# Shaping an antibody against a bacterial DUF3303 protein

A tryptophan, set in a helix among charged and polar neighbours, was the most distinctive residue of this site on a bacterial DUF3303 domain-containing protein. The binder was an antibody Fv, made of heavy-chain and light-chain variable domains.

Target sequence: MPHYHITFTHSLENCMGVPNPDKEAMELWKQIEPNASDNNVKIEFFKMNPTEHKIFMLLEAEDYLDIEKTIGQCKKTGVFSITPVIDWSVGSKLNEE

Starting binder: VH: QVQLQESGPGLVKPSETLSLTCTVSGFIAEEHVWHWVRQAPGKGLEWLGVIWTWGTTRYNTPFTSRLTISVDTSKNQFSLKLSSVTAADTAVYYCARADDSALDHWGQGTLVTVSS VL: EIVLTQSPDFQSVTPKEKVTITCRASQSVRRRLHWYQQKPDQSPKLLIKHATELQSGIPSRFSGSGSGTDFTLTINSLEAEDAATYYCQQTVSKQKTFGQGTKLEIK

Every structure and binding outcome here was computed rather than measured. Numbering runs sequentially along each chain, not by an antibody scheme.

## Trial 1

Introducing heavy-chain R58A + D100E was predicted to lower binding. The swaps removed a positive charge from CDR-H2 and lengthened an acidic side chain in CDR-H3. Neither design could be placed reliably on the target, so contacts offered no explanation. The start remained the running best.

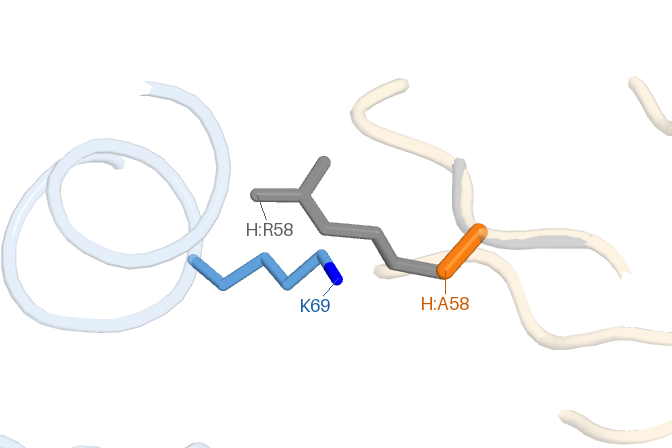
Heavy-chain R58A near target Lys69, with the old binder overlaid on the new pose, the old side chain gray, the new orange and target residues blue. Here and below, any dashes link polar atoms that lie close in one sampled model; the discussion ignores those that don't recur across predictions.

## Trial 2

Under heavy-chain W54Q + light-chain S93K + K96N, predicted affinity moved downward. A large CDR-H2 ring became a polar amide, while a positive charge shifted along CDR-L3. The binding geometry was again uncertain, leaving the cause unknown, and the swaps were dropped.

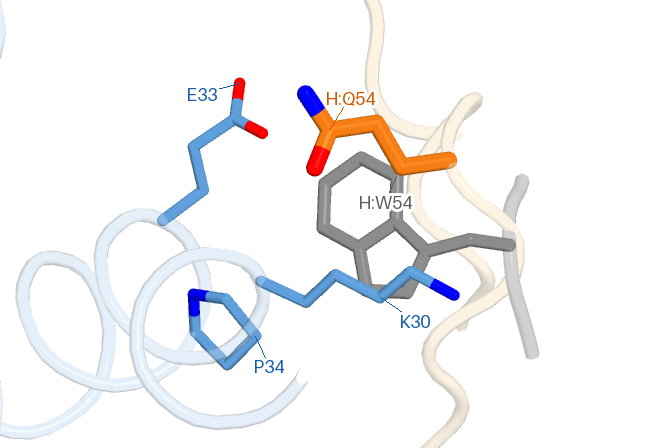
Heavy-chain W54Q with target Lys30, Glu33 and Pro34.

## Trial 3

By the model's reckoning, the heavy-chain W52Y + W54M variant was a stronger binder than the running best. A credible pose emerged, with heavy-chain Tyr52 against target Glu33 and Pro34, and heavy-chain Met54 against target Lys30. Flexible methionine may have fitted beside the helix more easily than tryptophan, though neither swap was tested alone. Both were carried forward.

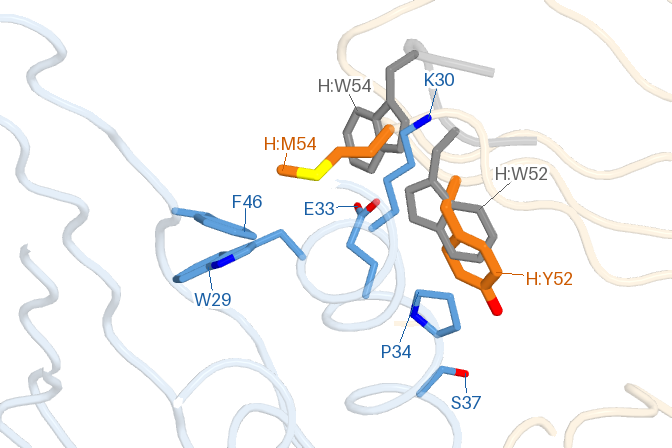
Heavy-chain W52Y + W54M with target Lys30, Glu33 and Pro34, the old binder overlaid on the new pose.

## Trial 4

Engineered into the running best, heavy-chain Y52H + R58N + D100Q greatly loosened modelled binding. Heavy-chain Tyr52 had rested on target Glu33 and Pro34, heavy-chain Arg58 on that same proline, and heavy-chain Asp100 on target Lys42. With all three altered, no dependable pose remained, perhaps because too much packing went at once. The variant was discarded.

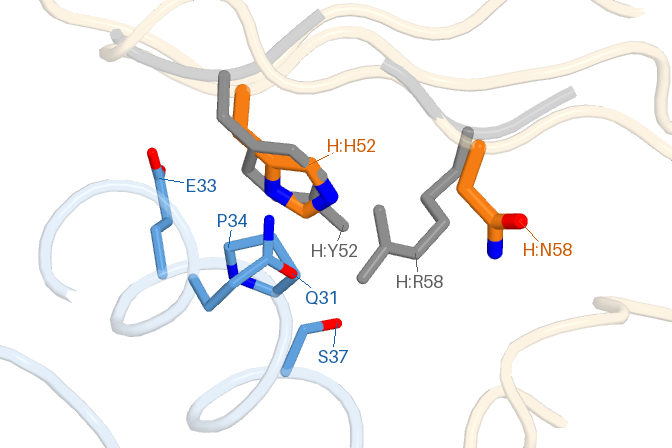
Heavy-chain Y52H + R58N with target Gln31, Glu33, Pro34 and Ser37.

## Trial 5

Here's the takeaway for heavy-chain Y52W + light-chain T91Q: predicted binding improved greatly. The restored tryptophan covered target Glu33 and Pro34, as tyrosine had, and light-chain residue 91 only grazed target Ser37 before and after.

Elsewhere, hydrogen bonds formed between the heavy-chain Met54 backbone and target Glu33, and between light-chain Arg32 and the target Ser37 backbone, while heavy-chain Arg58 left target Pro34. Aromatic rings stack well on proline, and the broader indole may have seated the loop better, but the swaps could not be credited separately. This became the running best.

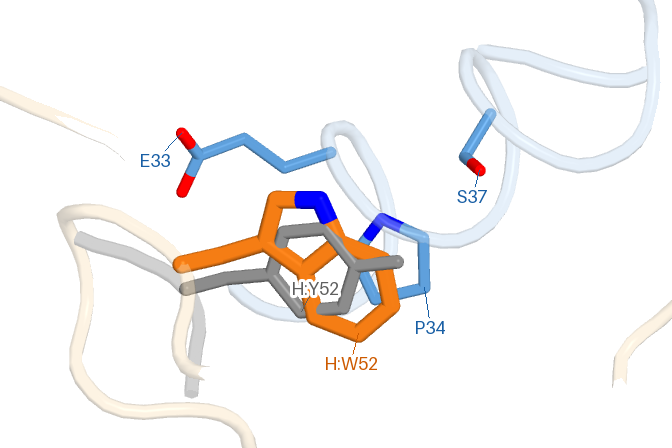
Heavy-chain Y52W with target Glu33, Pro34 and Ser37.

## Trial 6

With heavy-chain A29V + E30G + light-chain V92S in this binder, computed binding went up. Neither CDR-H1 position touched the target consistently before or after, and light-chain Ser92 merely brushed target Ser37 and Asp38, like the valine it replaced. The contacts did not explain the gain, although altered loop shape was a possibility. All three swaps joined the running best.

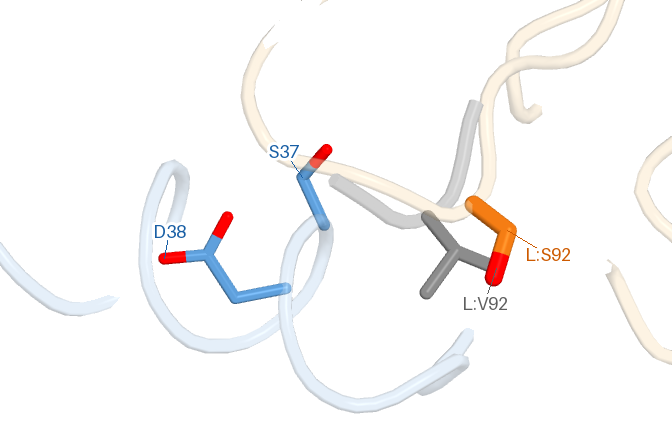
Light-chain V92S with target Ser37 and Asp38.

## Trial 7

Introducing heavy-chain W52Y + M54N was predicted to lower binding sharply. Heavy-chain Met54 had nestled against target Trp29, Lys30 and Phe46, while heavy-chain Trp52 covered target Glu33 and Pro34. The variant had no trustworthy placement and was set aside. Short, polar asparagine probably suited the largely nonpolar patch poorly, and the smaller ring may have compounded the loss.

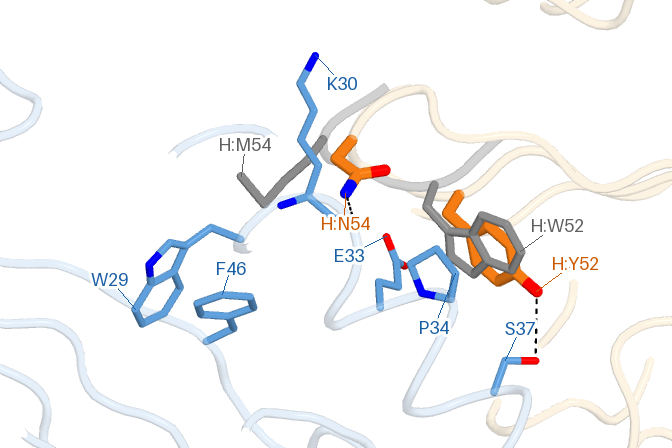
Heavy-chain W52Y + M54N with target Trp29, Lys30, Glu33, Pro34 and Phe46.

## Trial 8

Under heavy-chain M54F + light-chain Q91T, modelled affinity moved downward. Phenylalanine kept methionine's packing against target Trp29, Lys30 and Phe46 and its backbone hydrogen bond to target Glu33. Light-chain residue 91 still only skimmed target Ser37. These unchanged contacts left the decline unexplained, though a rigid ring might have fitted less comfortably. Neither swap was kept.

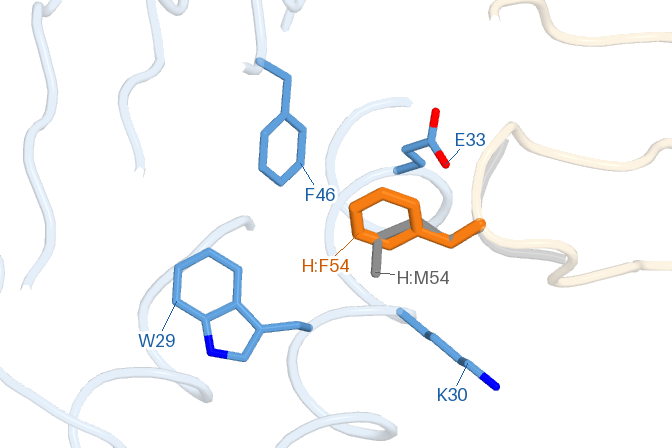
Heavy-chain M54F with target Trp29, Lys30, Glu33 and Phe46.

## Trial 9

By the model's reckoning, light-chain R30K + R32Y bound about as well as the running best. Light-chain Lys30 lost arginine's packing on target Asn40 and its salt bridges to target Glu62 and Asp66. Light-chain Tyr32 still lay against target Asn40 but lacked the hydrogen bonds to it and to the target Val41 backbone.

Meanwhile, heavy-chain Trp52 gained contact with target Ser37. That may have compensated, or the polar bonds may have been worth little in competition with water. The running best stayed unchanged.

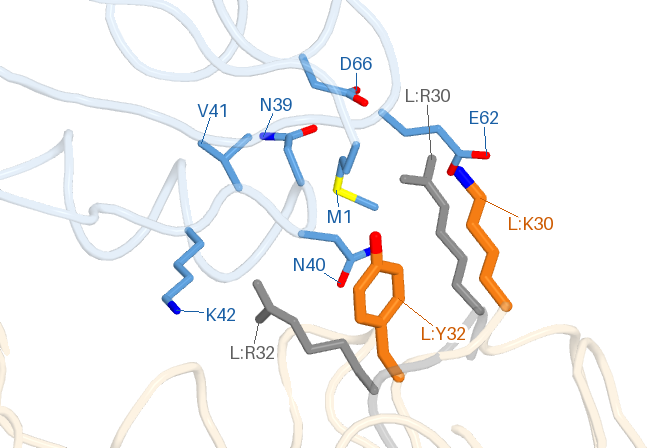
Light-chain R30K + R32Y with target Asn40, Val41, Glu62 and Asp66.

## Trial 10

Engineered into the running best, heavy-chain S101D + light-chain Q91T roughly preserved predicted binding. Heavy-chain Asp101 hydrogen-bonded to target Ser37, where serine had made no lasting contact, and light-chain residue 91 remained marginal. However, light-chain Arg32 lost its bond to the target Val41 backbone. One bond may have offset the other, and the swaps were not adopted.

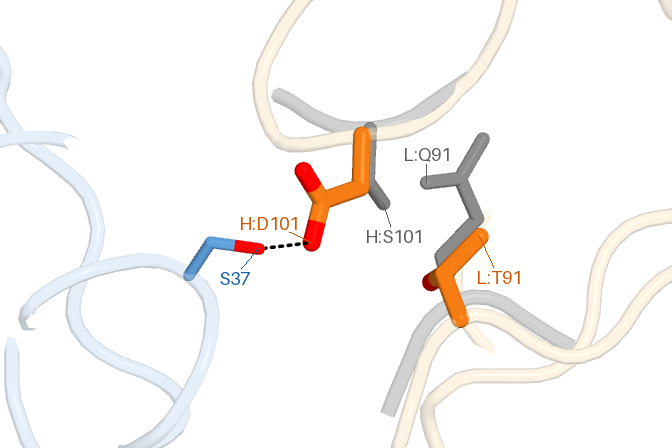
Heavy-chain S101D + light-chain Q91T with target Ser37.

## Trial 11

The takeaway for heavy-chain W52K + T56E was that computed binding deteriorated severely. Heavy-chain Thr56 had hydrogen-bonded to the target Lys30 backbone and joined heavy-chain Trp52 against target Pro34. Flexible, charged side chains were probably poor partners for that proline's nonpolar ring. No convincing pose survived, and the variant was dropped.

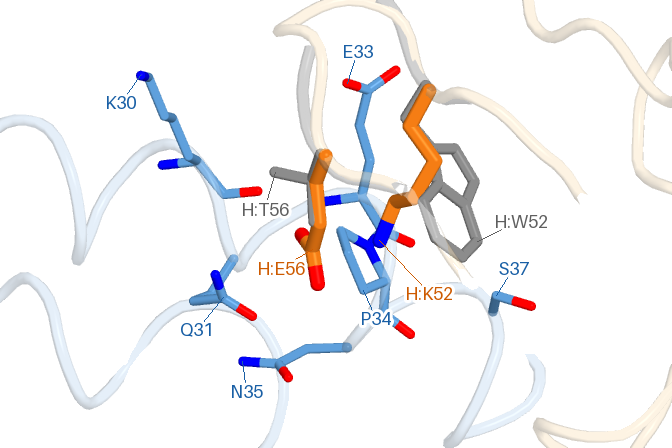
Heavy-chain W52K + T56E with target Lys30, Glu33 and Pro34, the variant overlaid on the earlier pose.

## Trial 12

With heavy-chain T53Y + M54L in this binder, expected binding went down steeply. Heavy-chain Tyr53 reached target Phe46 and kept the backbone bond to target Glu33, but lost threonine's side-chain hydrogen bond to that glutamate. Heavy-chain Leu54 retained target Phe46 while losing target Trp29 and Lys30, perhaps because branched leucine lacked methionine's reach. Either loss could have mattered, and both swaps were rejected.

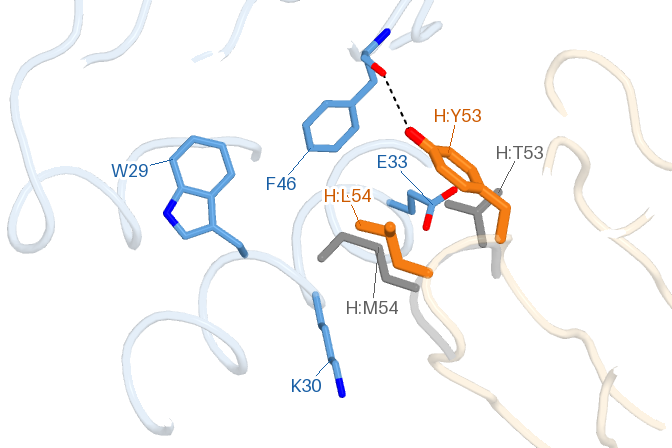
Heavy-chain T53Y + M54L with target Trp29, Lys30, Glu33 and Phe46.

## Trial 13

Introducing heavy-chain W52Y + T56V lowered predicted binding. Tyrosine kept the ring's contacts and added a hydrogen bond to target Ser37. Valine packed against target Lys30, Gln31 and Pro34 but, lacking a hydroxyl, lost threonine's bond to the target backbone. Heavy-chain Met54 also lost its contact with target Trp29 and its backbone bond to target Glu33.

The light chain gained salt bridges to target Asp63 and Asp38 and a hydrogen bond to target Asn40. These apparently could not make up for the disturbed CDR-H2 contacts, and the running best stood.

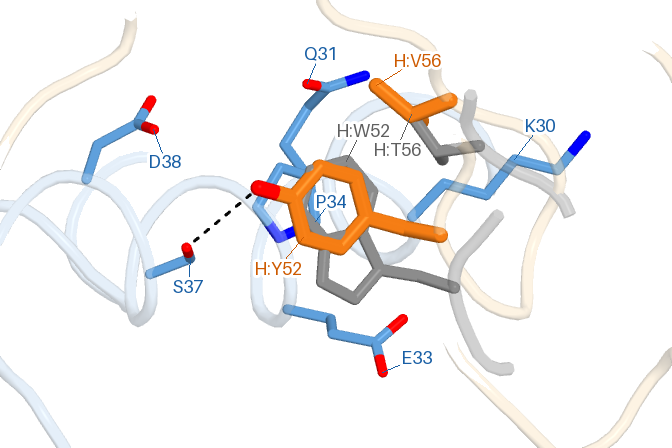
Heavy-chain W52Y + T56V with target Lys30, Gln31, Glu33, Pro34 and Ser37.

## Trial 14

Under heavy-chain M54E + light-chain R30S, computed affinity moved far downward. Heavy-chain Glu54 touched only target Lys30, giving up target Trp29 and Phe46 and the backbone bond to target Glu33, whose like charge may have repelled it. Light-chain Ser30 scarcely reached target Asn40 and lost the salt bridges. Since losing those bridges was tolerated in trial 9, the glutamate seemed the likelier cause. Neither swap was retained.

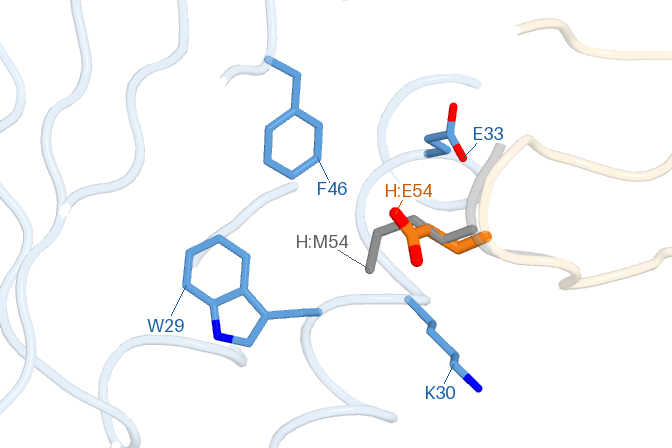
Heavy-chain M54E with target Trp29, Lys30, Glu33 and Phe46.

## Trial 15

By the model's reckoning, heavy-chain W52R + light-chain K94T gave a much weaker binder than the running best. The swaps removed the indole lying on target Glu33 and Pro34 and the lysine lying on target Asp38. The variant could not be positioned with confidence and was discarded. As in trial 11, a positive side chain seemed a poor substitute for the ring, though neither trial isolated it.

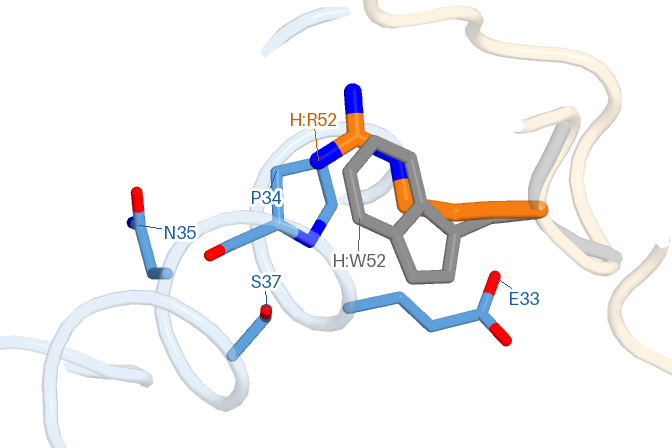
Heavy-chain W52R with target Glu33, Pro34, Asn35 and Ser37, the variant overlaid on the earlier pose.

## Trial 16

Engineered into the running best, heavy-chain W52Y + T56V + light-chain R32L greatly loosened modelled binding. As in trial 13, heavy-chain residues 54 and 56 lost their hydrogen bonds and heavy-chain Met54 left target Trp29, while new light-chain salt bridges formed.

In addition, light-chain Leu32 touched target Asn40 without arginine's hydrogen bonds, and light-chain Arg30 slipped off that asparagine. The steeper fall suggested that leucine was costly in this background, even though tyrosine had been tolerated there in trial 9. The swaps were not kept.

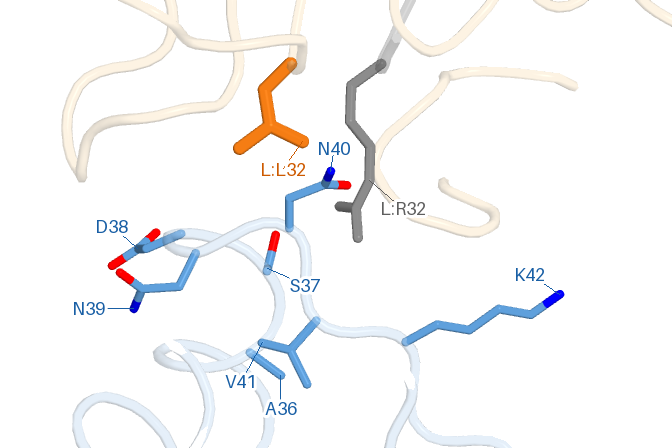
Light-chain R32L with target Ser37, Asn40 and Val41.

## The overall best

The best design came from trial 6 and was predicted to bind far better than the start, with moderate confidence in its interface. It carried heavy-chain A29V + E30G + W54M and light-chain T91Q + V92S.

Final binder: VH: QVQLQESGPGLVKPSETLSLTCTVSGFIVGEHVWHWVRQAPGKGLEWLGVIWTMGTTRYNTPFTSRLTISVDTSKNQFSLKLSSVTAADTAVYYCARADDSALDHWGQGTLVTVSS VL: EIVLTQSPDFQSVTPKEKVTITCRASQSVRRRLHWYQQKPDQSPKLLIKHATELQSGIPSRFSGSGSGTDFTLTINSLEAEDAATYYCQQQSSKQKTFGQGTKLEIK

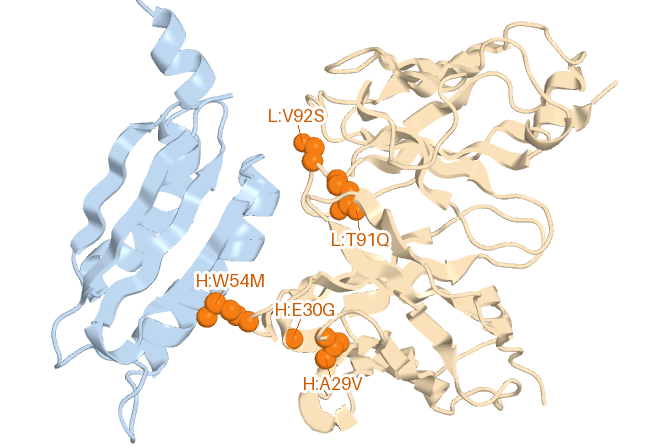
The final complex, with the target pale blue, the binder pale orange and side chains that differ from the start as orange spheres.

## What this target wants from a binder

The predictions favored a CDR-H2 loop fitted closely to the target helix, although grouped swaps made each preference an inference. On the heavy chain, that meant a broad aromatic Trp52 over target Glu33 and Pro34, and a flexible, nonpolar Met54 across target Trp29, Lys30 and Phe46. Small hydroxyl-bearing heavy-chain Thr53 and Thr56 completed the fit, bonding to target Glu33 and the target Lys30 backbone respectively.

The light chain appeared more forgiving. Its position 32, beside target Asn40, fared better with arginine or tyrosine than with leucine, and its salt bridges to target Glu62 and Asp66 seemed dispensable.

The predictions disfavored variants with charge at heavy-chain position 52, bulk at 53, polar, branched or aromatic replacements at 54, or no hydroxyl at 56. Extra polar contacts elsewhere did not make up for disturbing that loop.